# Fitting an antibody to a lipoyl-binding domain

The surface our binder covers is mostly loops, with a few strand residues and a short piece of helix. Exposed valine, isoleucine, proline and tyrosine side chains offer places to pack, and acidic groups and arginines lie among them. It belongs to a lipoyl-binding domain-containing protein from Afipia felis.

Here is the target: MTDLIVQPDLWITRMLPEGIIEKWLVADGATVASDDPVVDLRIENQLRRLKSPSPGRLTIYARPNSIVEPGTVIGRVDAP

And here is our starting antibody Fv: VH: QVQLQQSDAELVKPGASVKISCKASGYNSLLQYLHWAKQKPEQGLEWIGYILPIVGETKYNEKFKGKATLTADKSSSTAYMQLNSLTSEDSAVYFCKRAPFGHWGQGTTLTVSS VL: DIQMTQSPASLSVSVGETVTITCRASENIDNWLAWYQQKQGKSPQLLVYAADKLADGVPSRFSGSGSGTQYSLKINSLQSEDFGSYYCQHESPTTFTFGGGTRLEIK

Here is the predicted structure of the unmutated complex.
């Protein structure tokens, strides 16, 4: 299994202001392939699209409009 | 802004157990890995283990398996570390810390004295 | 497990000097490295994250550098308030590996 973690390099400024989940591109429990786009984040007023880190079944932890910061575990992908 | 508040200092006898708390405030406290570390006077920081509260997943430094038990209460946003079979070697300051770049708890001083 | 080797273990210097502390990882850590300052009796305070990014509010006399397995913290024009202990950390959500620390004493 592999965590879907919000990485710090998504921020340009060192202030690391809070971001949010803009929307999920796949349903909770969906089967995904590695590098499938899965979620859009809004960070520093820029859209950041994250991809699945591995193939498997996605479990979503963070709902739309949830606050994100570096290290937030927003989901997990379990191998088939 | 998330803040971590640890329980008060403890003075205990050898052989006892202690449970140190770390209460998080703020959003998404369940979605961050929470680490615990030990620091003896004039020594470095030693990793004990982590917990991910949303699922209760833990991992321990091999040195602390059997010594430390990490748990979390999701409804109160409070994590706990229980230390068993205390000896003078367990006397230290214990910290909780969110990772990465997160805030540290203020530390809990444990004194094991006969 | 990744090992972090920090040097020197202690250093005695005068105000105004430039100090460099080094940290070597046992394998490539892709800039997942932080530097912390710890005053006696206090929790560690973040100075540098992601190897070379200065944390908000930290004076510009502090800087981090390095990549791969070798990293450094530099303090230019050391001030009296800079004494204390310094730690490098390989820091990711699941990783918590500190160097052995550097005690910085001001003459």

Every structure and every effect on binding here is a computed prediction, not a measurement.

Binder residues carry the label VH or VL, and unlabelled residues are the target's. Numbering runs sequentially along each chain. We compare each candidate with the baseline, the best design so far.

At the start, VH L31 makes a backbone hydrogen bond with V73, while VH R98 and VH E57 form salt bridges with E69 and R76, respectively. VL reaches I5, Q7, P8 and L16.

## 1. VH Y33F + VH F101Y

The predicted outcome of VH Y33F + VH F101Y is a loss of binding. Without its hydroxyl, VH residue 33, in CDR-H1, gives up hydrogen bonds to D3 and R76 and rests against I5 and V73. In CDR-H3, VH F101 lies against P8, but the tyrosine finds no steady partner. Either loss could matter, and we keep the starting design.

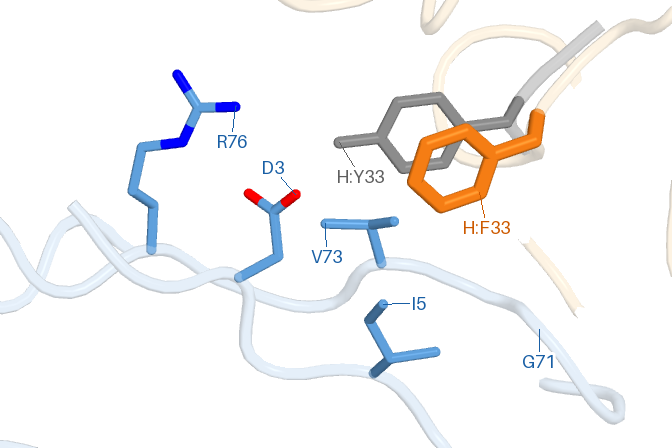
VH Y33F, with the old side chain gray, the new one orange, and target residues D3, I5, V73 and R76 blue. Here and below, any dashes link polar atoms that lie close in one sampled model; a bond that most other predictions lack is treated as absent in the text.

## 2. VH Y33T + VH F101M

With VH Y33T + VH F101M, predicted affinity falls far below the baseline. We remove two aromatic rings, one against D3 and V73 and one against P8, along with the tyrosine's hydrogen bonds. The binder cannot be placed reliably, so lost packing is only a plausible explanation. Neither swap stays.

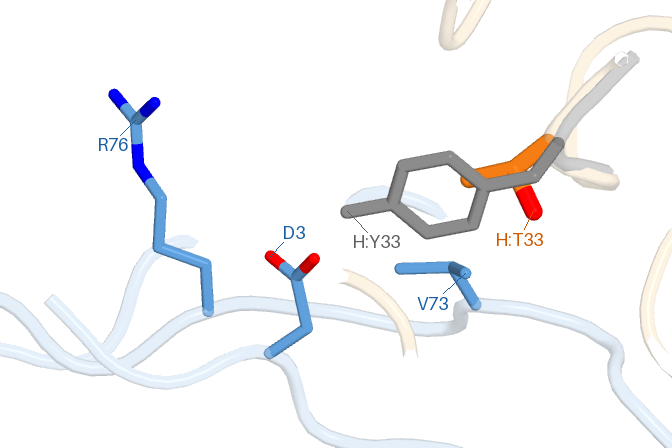
VH Y33T beside target residues D3, V73 and R76.

## 3. VH Q32H + VH F101Y

Introducing VH Q32H + VH F101Y increases predicted affinity. In CDR-H1, histidine drops glutamine's hydrogen bond to E69, keeps the one to T72, and packs against T72 as well as G71. This time VH Y101 holds the P8 contact, while VH Y27 and VH N28 let go of I67. A snugger fit at T72 may help, though we cannot separate the swaps. This becomes our baseline.

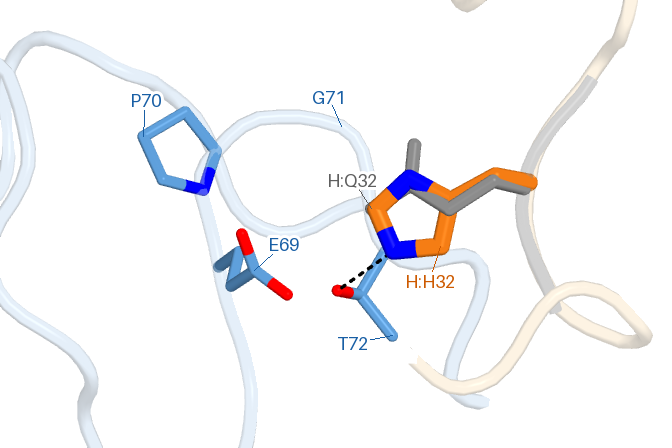
VH Q32H with target residues E69, P70, G71 and T72.

## 4. VH V55Y + VL Y49F

The VH V55Y + VL Y49F form is expected to perform far worse than the baseline. Beforehand, VH V55 in CDR-H2 meets Y61, and the framework residue VL Y49 meets M15. Afterwards we have no dependable structure. Tyrosine may simply be too large beside Y61. We set the pair aside.

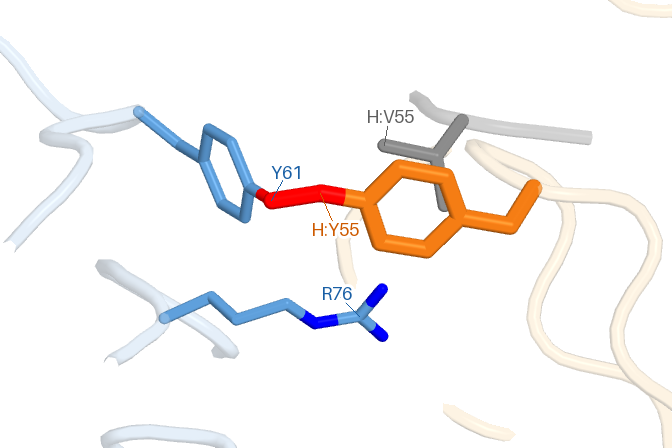
VH V55Y near target residues Y61 and R76.

## 5. VH L52F + VH R98K

The VH L52F + VH R98K candidate binds worse than the baseline in the prediction. In CDR-H2, leucine touches only V73, whereas phenylalanine also reaches Y61 and R76. In CDR-H3, lysine preserves arginine's salt bridge with E69. Notice that the contacts grow, so they do not explain the loss. The baseline stands.

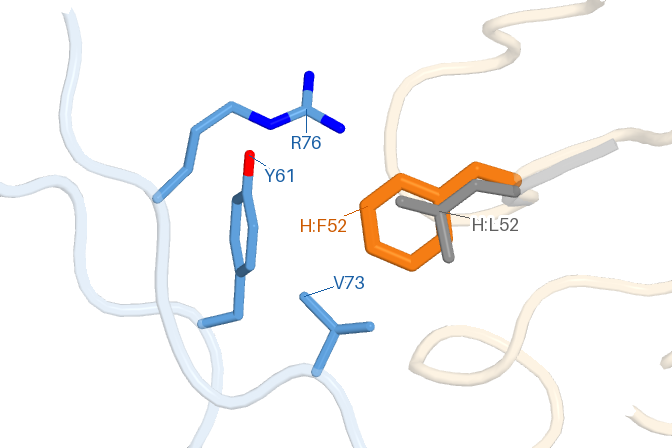
VH L52F among target residues Y61, V73 and R76.

## 6. VH Y33M + VH I54K

The computed outcome of VH Y33M + VH I54K is a large loss of binding. Methionine cannot reproduce tyrosine's hydrogen bond to D3, and lysine puts a charge where a CDR-H2 isoleucine lies against Y61. Either could be costly, but there is no trustworthy complex to inspect. We discard both.

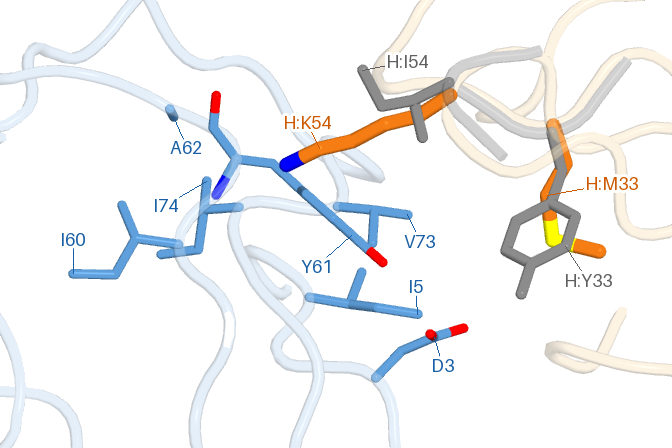
VH Y33M + VH I54K laid onto the earlier design's pose, with target residues including D3, Y61 and V73.

## 7. VH Y27A + VL Y49F

With VH Y27A + VL Y49F, predicted affinity improves over the baseline. VH Y27, in CDR-H1, only grazes E69. Alanine settles against I67, and neighbouring VH N28 regains its hydrogen bond to the I67 backbone. Meanwhile, VL residue 49 trades M15 for R14 and L16, and the backbone of VL A55 bonds to R14. Trimming the side chains may let both regions seat better. We carry both swaps forward.

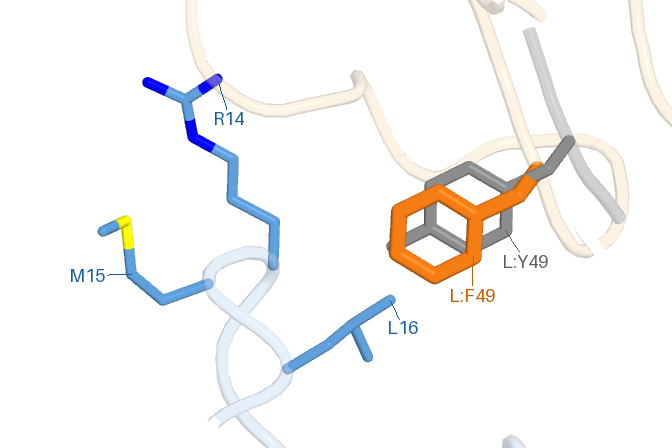
VL Y49F alongside target residues R14, M15 and L16.

## 8. VH A27T + VH Y33W

Introducing VH A27T + VH Y33W sharply decreases modelled affinity. Threonine keeps alanine's contact with I67. Tryptophan, however, loses tyrosine's hydrogen bonds and packing, and merely brushes D3, V73 and R76. The bond from VL A55 to R14 also disappears. The double ring probably fits poorly here, and the baseline is unchanged.

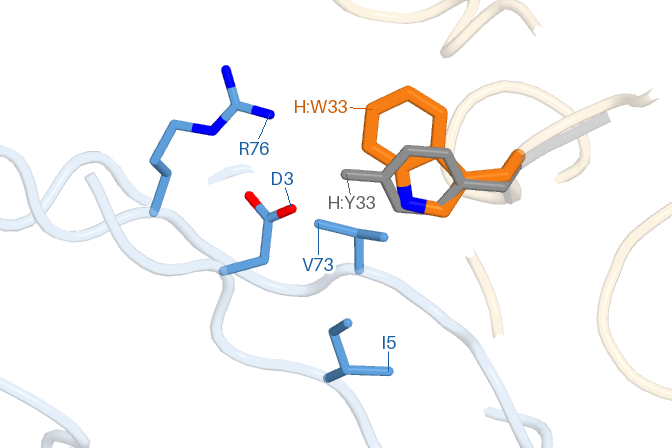
VH Y33W with target residues D3, I5, V73 and R76.

## 9. VH L52Y + VL F49H

The VH L52Y + VL F49H form is predicted to perform far worse than the baseline. Both swaps bring polar groups to packing sites, one at V73 and the other at R14 and L16. Burying such groups without partners can be expensive, although the binder's position is too uncertain to confirm that. We keep neither.

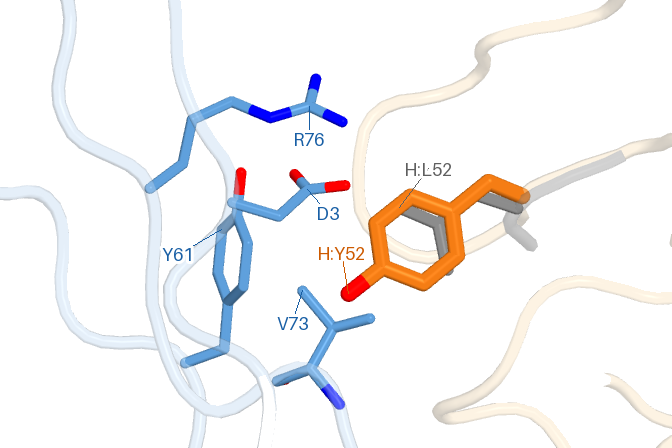
VH L52Y laid onto the earlier design's pose, near target residues D3, Y61, V73 and R76.

## 10. VH Y33F + VH V55S

The VH Y33F + VH V55S candidate is computed to bind better than the baseline. Phenylalanine again gives up the bonds to D3 and R76 and lies against the nonpolar I5 and V73. Where valine packed against Y61, serine only skims Y61 and R76, and VH P100 gains a contact with P8.

There are apparent costs. VH E57 loses its R76 salt bridge and sits against M1, near the like-charged D3. VH A27 leaves I67, and VL A55 loses its bond to R14. The contacts alone do not explain the gain.

Remember that VH Y33F was part of a losing pair in candidate 1, so its value may depend on the residues around it. This pair joins the baseline.

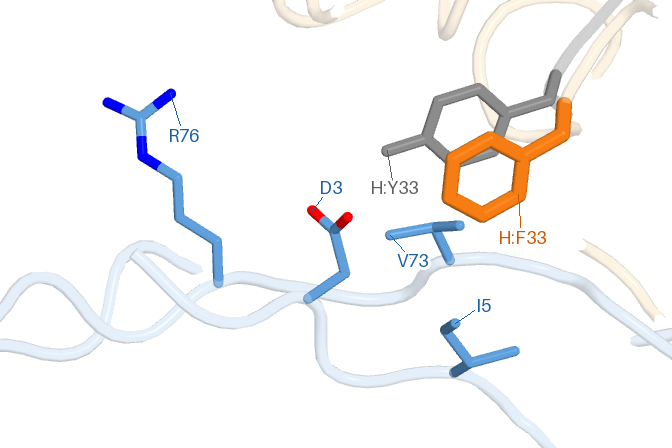
VH Y33F amid target residues D3, I5, V73 and R76.

## 11. VH S55P + VL W32F

The expected outcome of VH S55P + VL W32F is a loss of binding. Proline packs more fully against Y61 and R76 than serine does. In CDR-L1, though, tryptophan covers P8 and D9, while phenylalanine scarcely reaches D9. The lost coverage may outweigh anything proline adds, and we stay with the baseline.

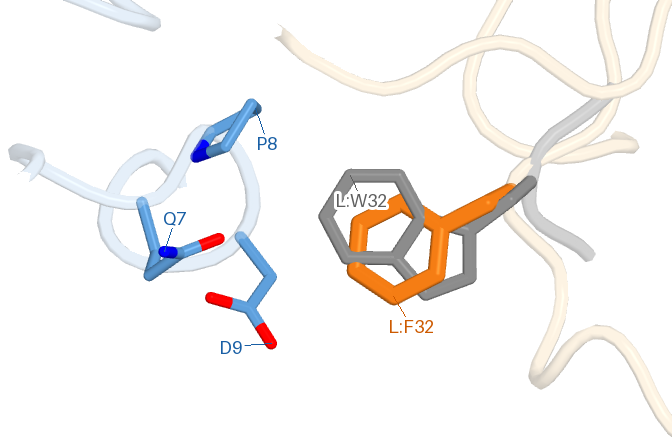
VL W32F beside target residues Q7, P8 and D9.

## 12. VL L54Q + VL P93E

With VL L54Q + VL P93E, computed affinity is greatly diminished. In CDR-L2, glutamine touches R14 but lacks leucine's backbone hydrogen bond to it. In CDR-L3, proline meets I5, P8 and G71, and glutamate retains only I5. VH P100 also leaves P8, and VL F49 leaves R14. A flexible, charged side chain probably suits the patch around I5 and P8 poorly. Both swaps are dropped.

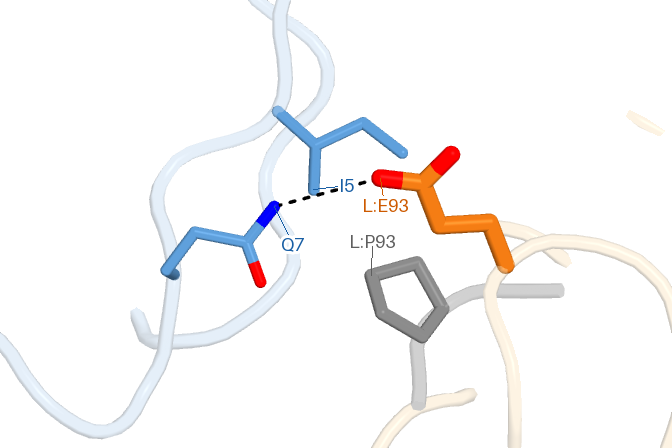
VL P93E, with the old binder laid onto the new pose, near target residues I5 and Q7.

## 13. VH L52M + VH I54P

Introducing VH L52M + VH I54P greatly decreases predicted affinity. These CDR-H2 positions normally put branched side chains against V73 and Y61. Proline could distort the loop and methionine could fit more loosely, but no reliable arrangement emerges to tell us. The baseline holds.

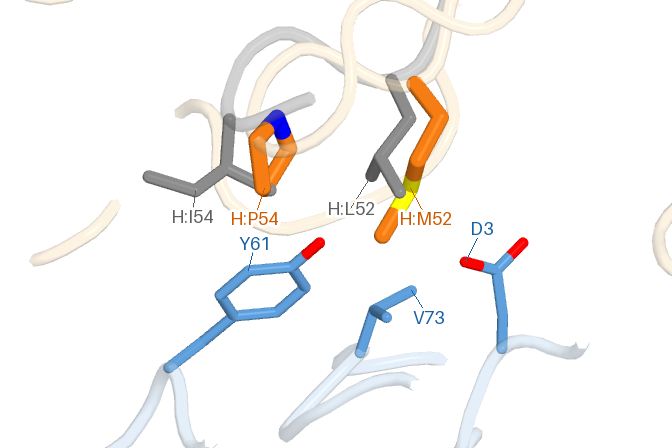
VH L52M + VH I54P laid onto the earlier design's pose, with target residues D3, Y61 and V73.

## 14. VH F33Y + VH S55G

The VH F33Y + VH S55G form is modelled as performing far worse than the baseline. Tyrosine recovers the hydrogen bond to D3 but gives up I5. Glycine keeps only a glancing contact with Y61, and VH P100 loses P8. Lost packing or a looser CDR-H2 may be responsible. Either way, restoring a hydrogen bond is not enough, and we keep neither swap.

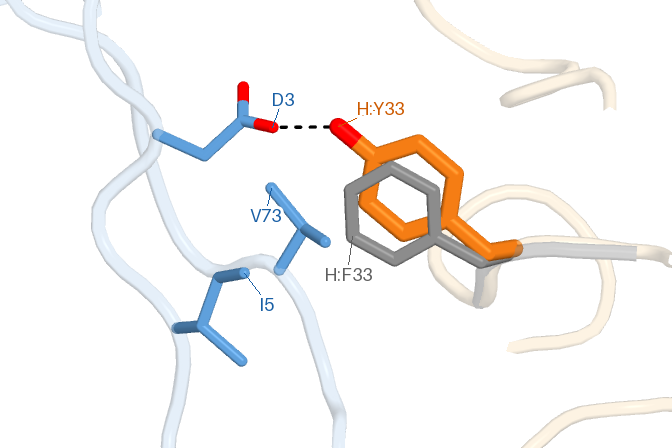
VH F33Y next to target residues D3, I5 and V73.

## 15. VH L31F + VH L52T

The VH L31F + VH L52T candidate is predicted to bind far worse than the baseline. VH L31, in CDR-H1, nestles against Y61 and T72 while its backbone bonds to V73, the residue VH L52 also touches. Enlarging one leucine and shrinking the other may upset that shared fit, though the new contacts cannot be established. We leave both behind.

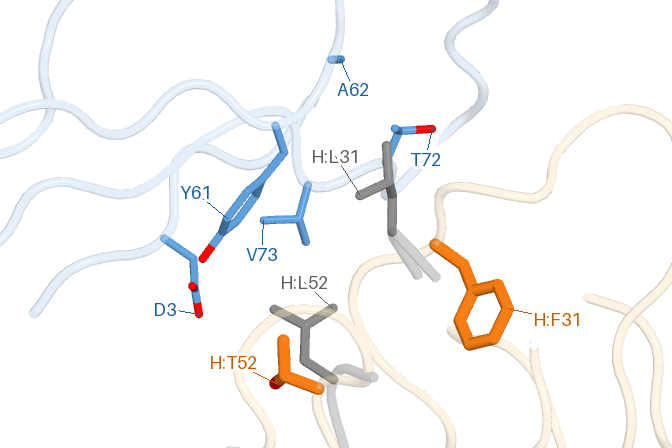
VH L31F + VH L52T laid onto the earlier design's pose, with target residues including Y61, T72 and V73.

## 16. VH I54L + VH E57P

The modelled outcome of VH I54L + VH E57P is a large loss of binding. Leucine reshapes the side chain facing Y61. Proline removes the glutamate that touches M1 and sits near D3. That might relieve repulsion, but it also constrains the CDR-H2 backbone. With no convincing complex, the cause remains open, and the baseline stays.

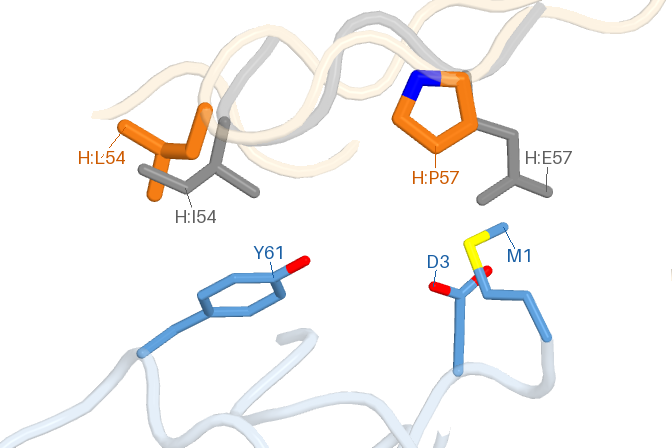
VH I54L + VH E57P laid onto the earlier design's pose, near target residues M1, D3 and Y61.

## What this target wants from a binder

Our best design is candidate 10, predicted to bind far better than the start. It carries VH Y27A + VH Q32H + VH Y33F + VH V55S + VH F101Y + VL Y49F.

Here is its sequence: VH: QVQLQQSDAELVKPGASVKISCKASGANSLLHFLHWAKQKPEQGLEWIGYILPISGETKYNEKFKGKATLTADKSSSTAYMQLNSLTSEDSAVYFCKRAPYGHWGQGTTLTVSS VL: DIQMTQSPASLSVSVGETVTITCRASENIDNWLAWYQQKQGKSPQLLVFAADKLADGVPSRFSGSGSGTQYSLKINSLQSEDFGSYYCQHESPTTFTFGGGTRLEIK

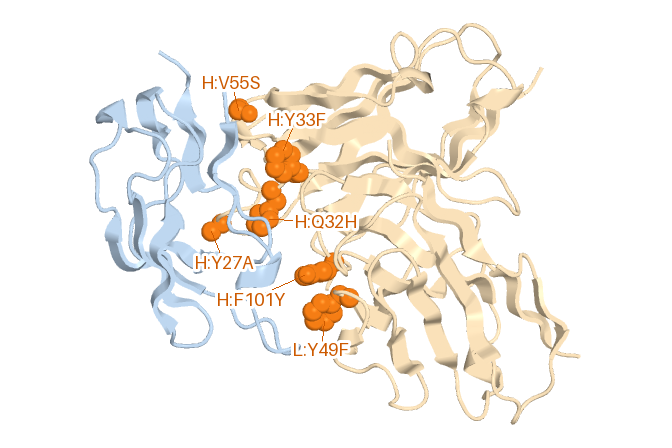
The whole final complex, with the target pale blue, the binder pale orange and side chains that differ from the start as orange spheres.

The predictions favor closely fitted packing with a few polar anchors. Around Y61, T72 and V73, they favor keeping the branched, nonpolar VH L31, VH L52 and VH I54, with VH H32 hydrogen-bonded to T72. They prefer phenylalanine at VH 33, against I5 and V73, when serine accompanies it at VH 55.

From I5 to L16, they favor rings. VH P100, VH Y101, VL W32 and VL P93 gather around P8, and VL F49 meets R14 and L16. The anchors to preserve are the salt bridge from VH R98 to E69 and the hydrogen bonds involving backbone atoms: VH L31 to V73, VL L54 to R14, and VH N28 to I67, with a small alanine next door at VH 27.

The predictions discourage tryptophan or nonaromatic residues at VH 33, bulky rings or new prolines in CDR-H2, and charges at nonpolar packing sites. Because every swap was tried with a partner, these preferences belong to combinations, and an extra contact alone does not promise better predicted binding.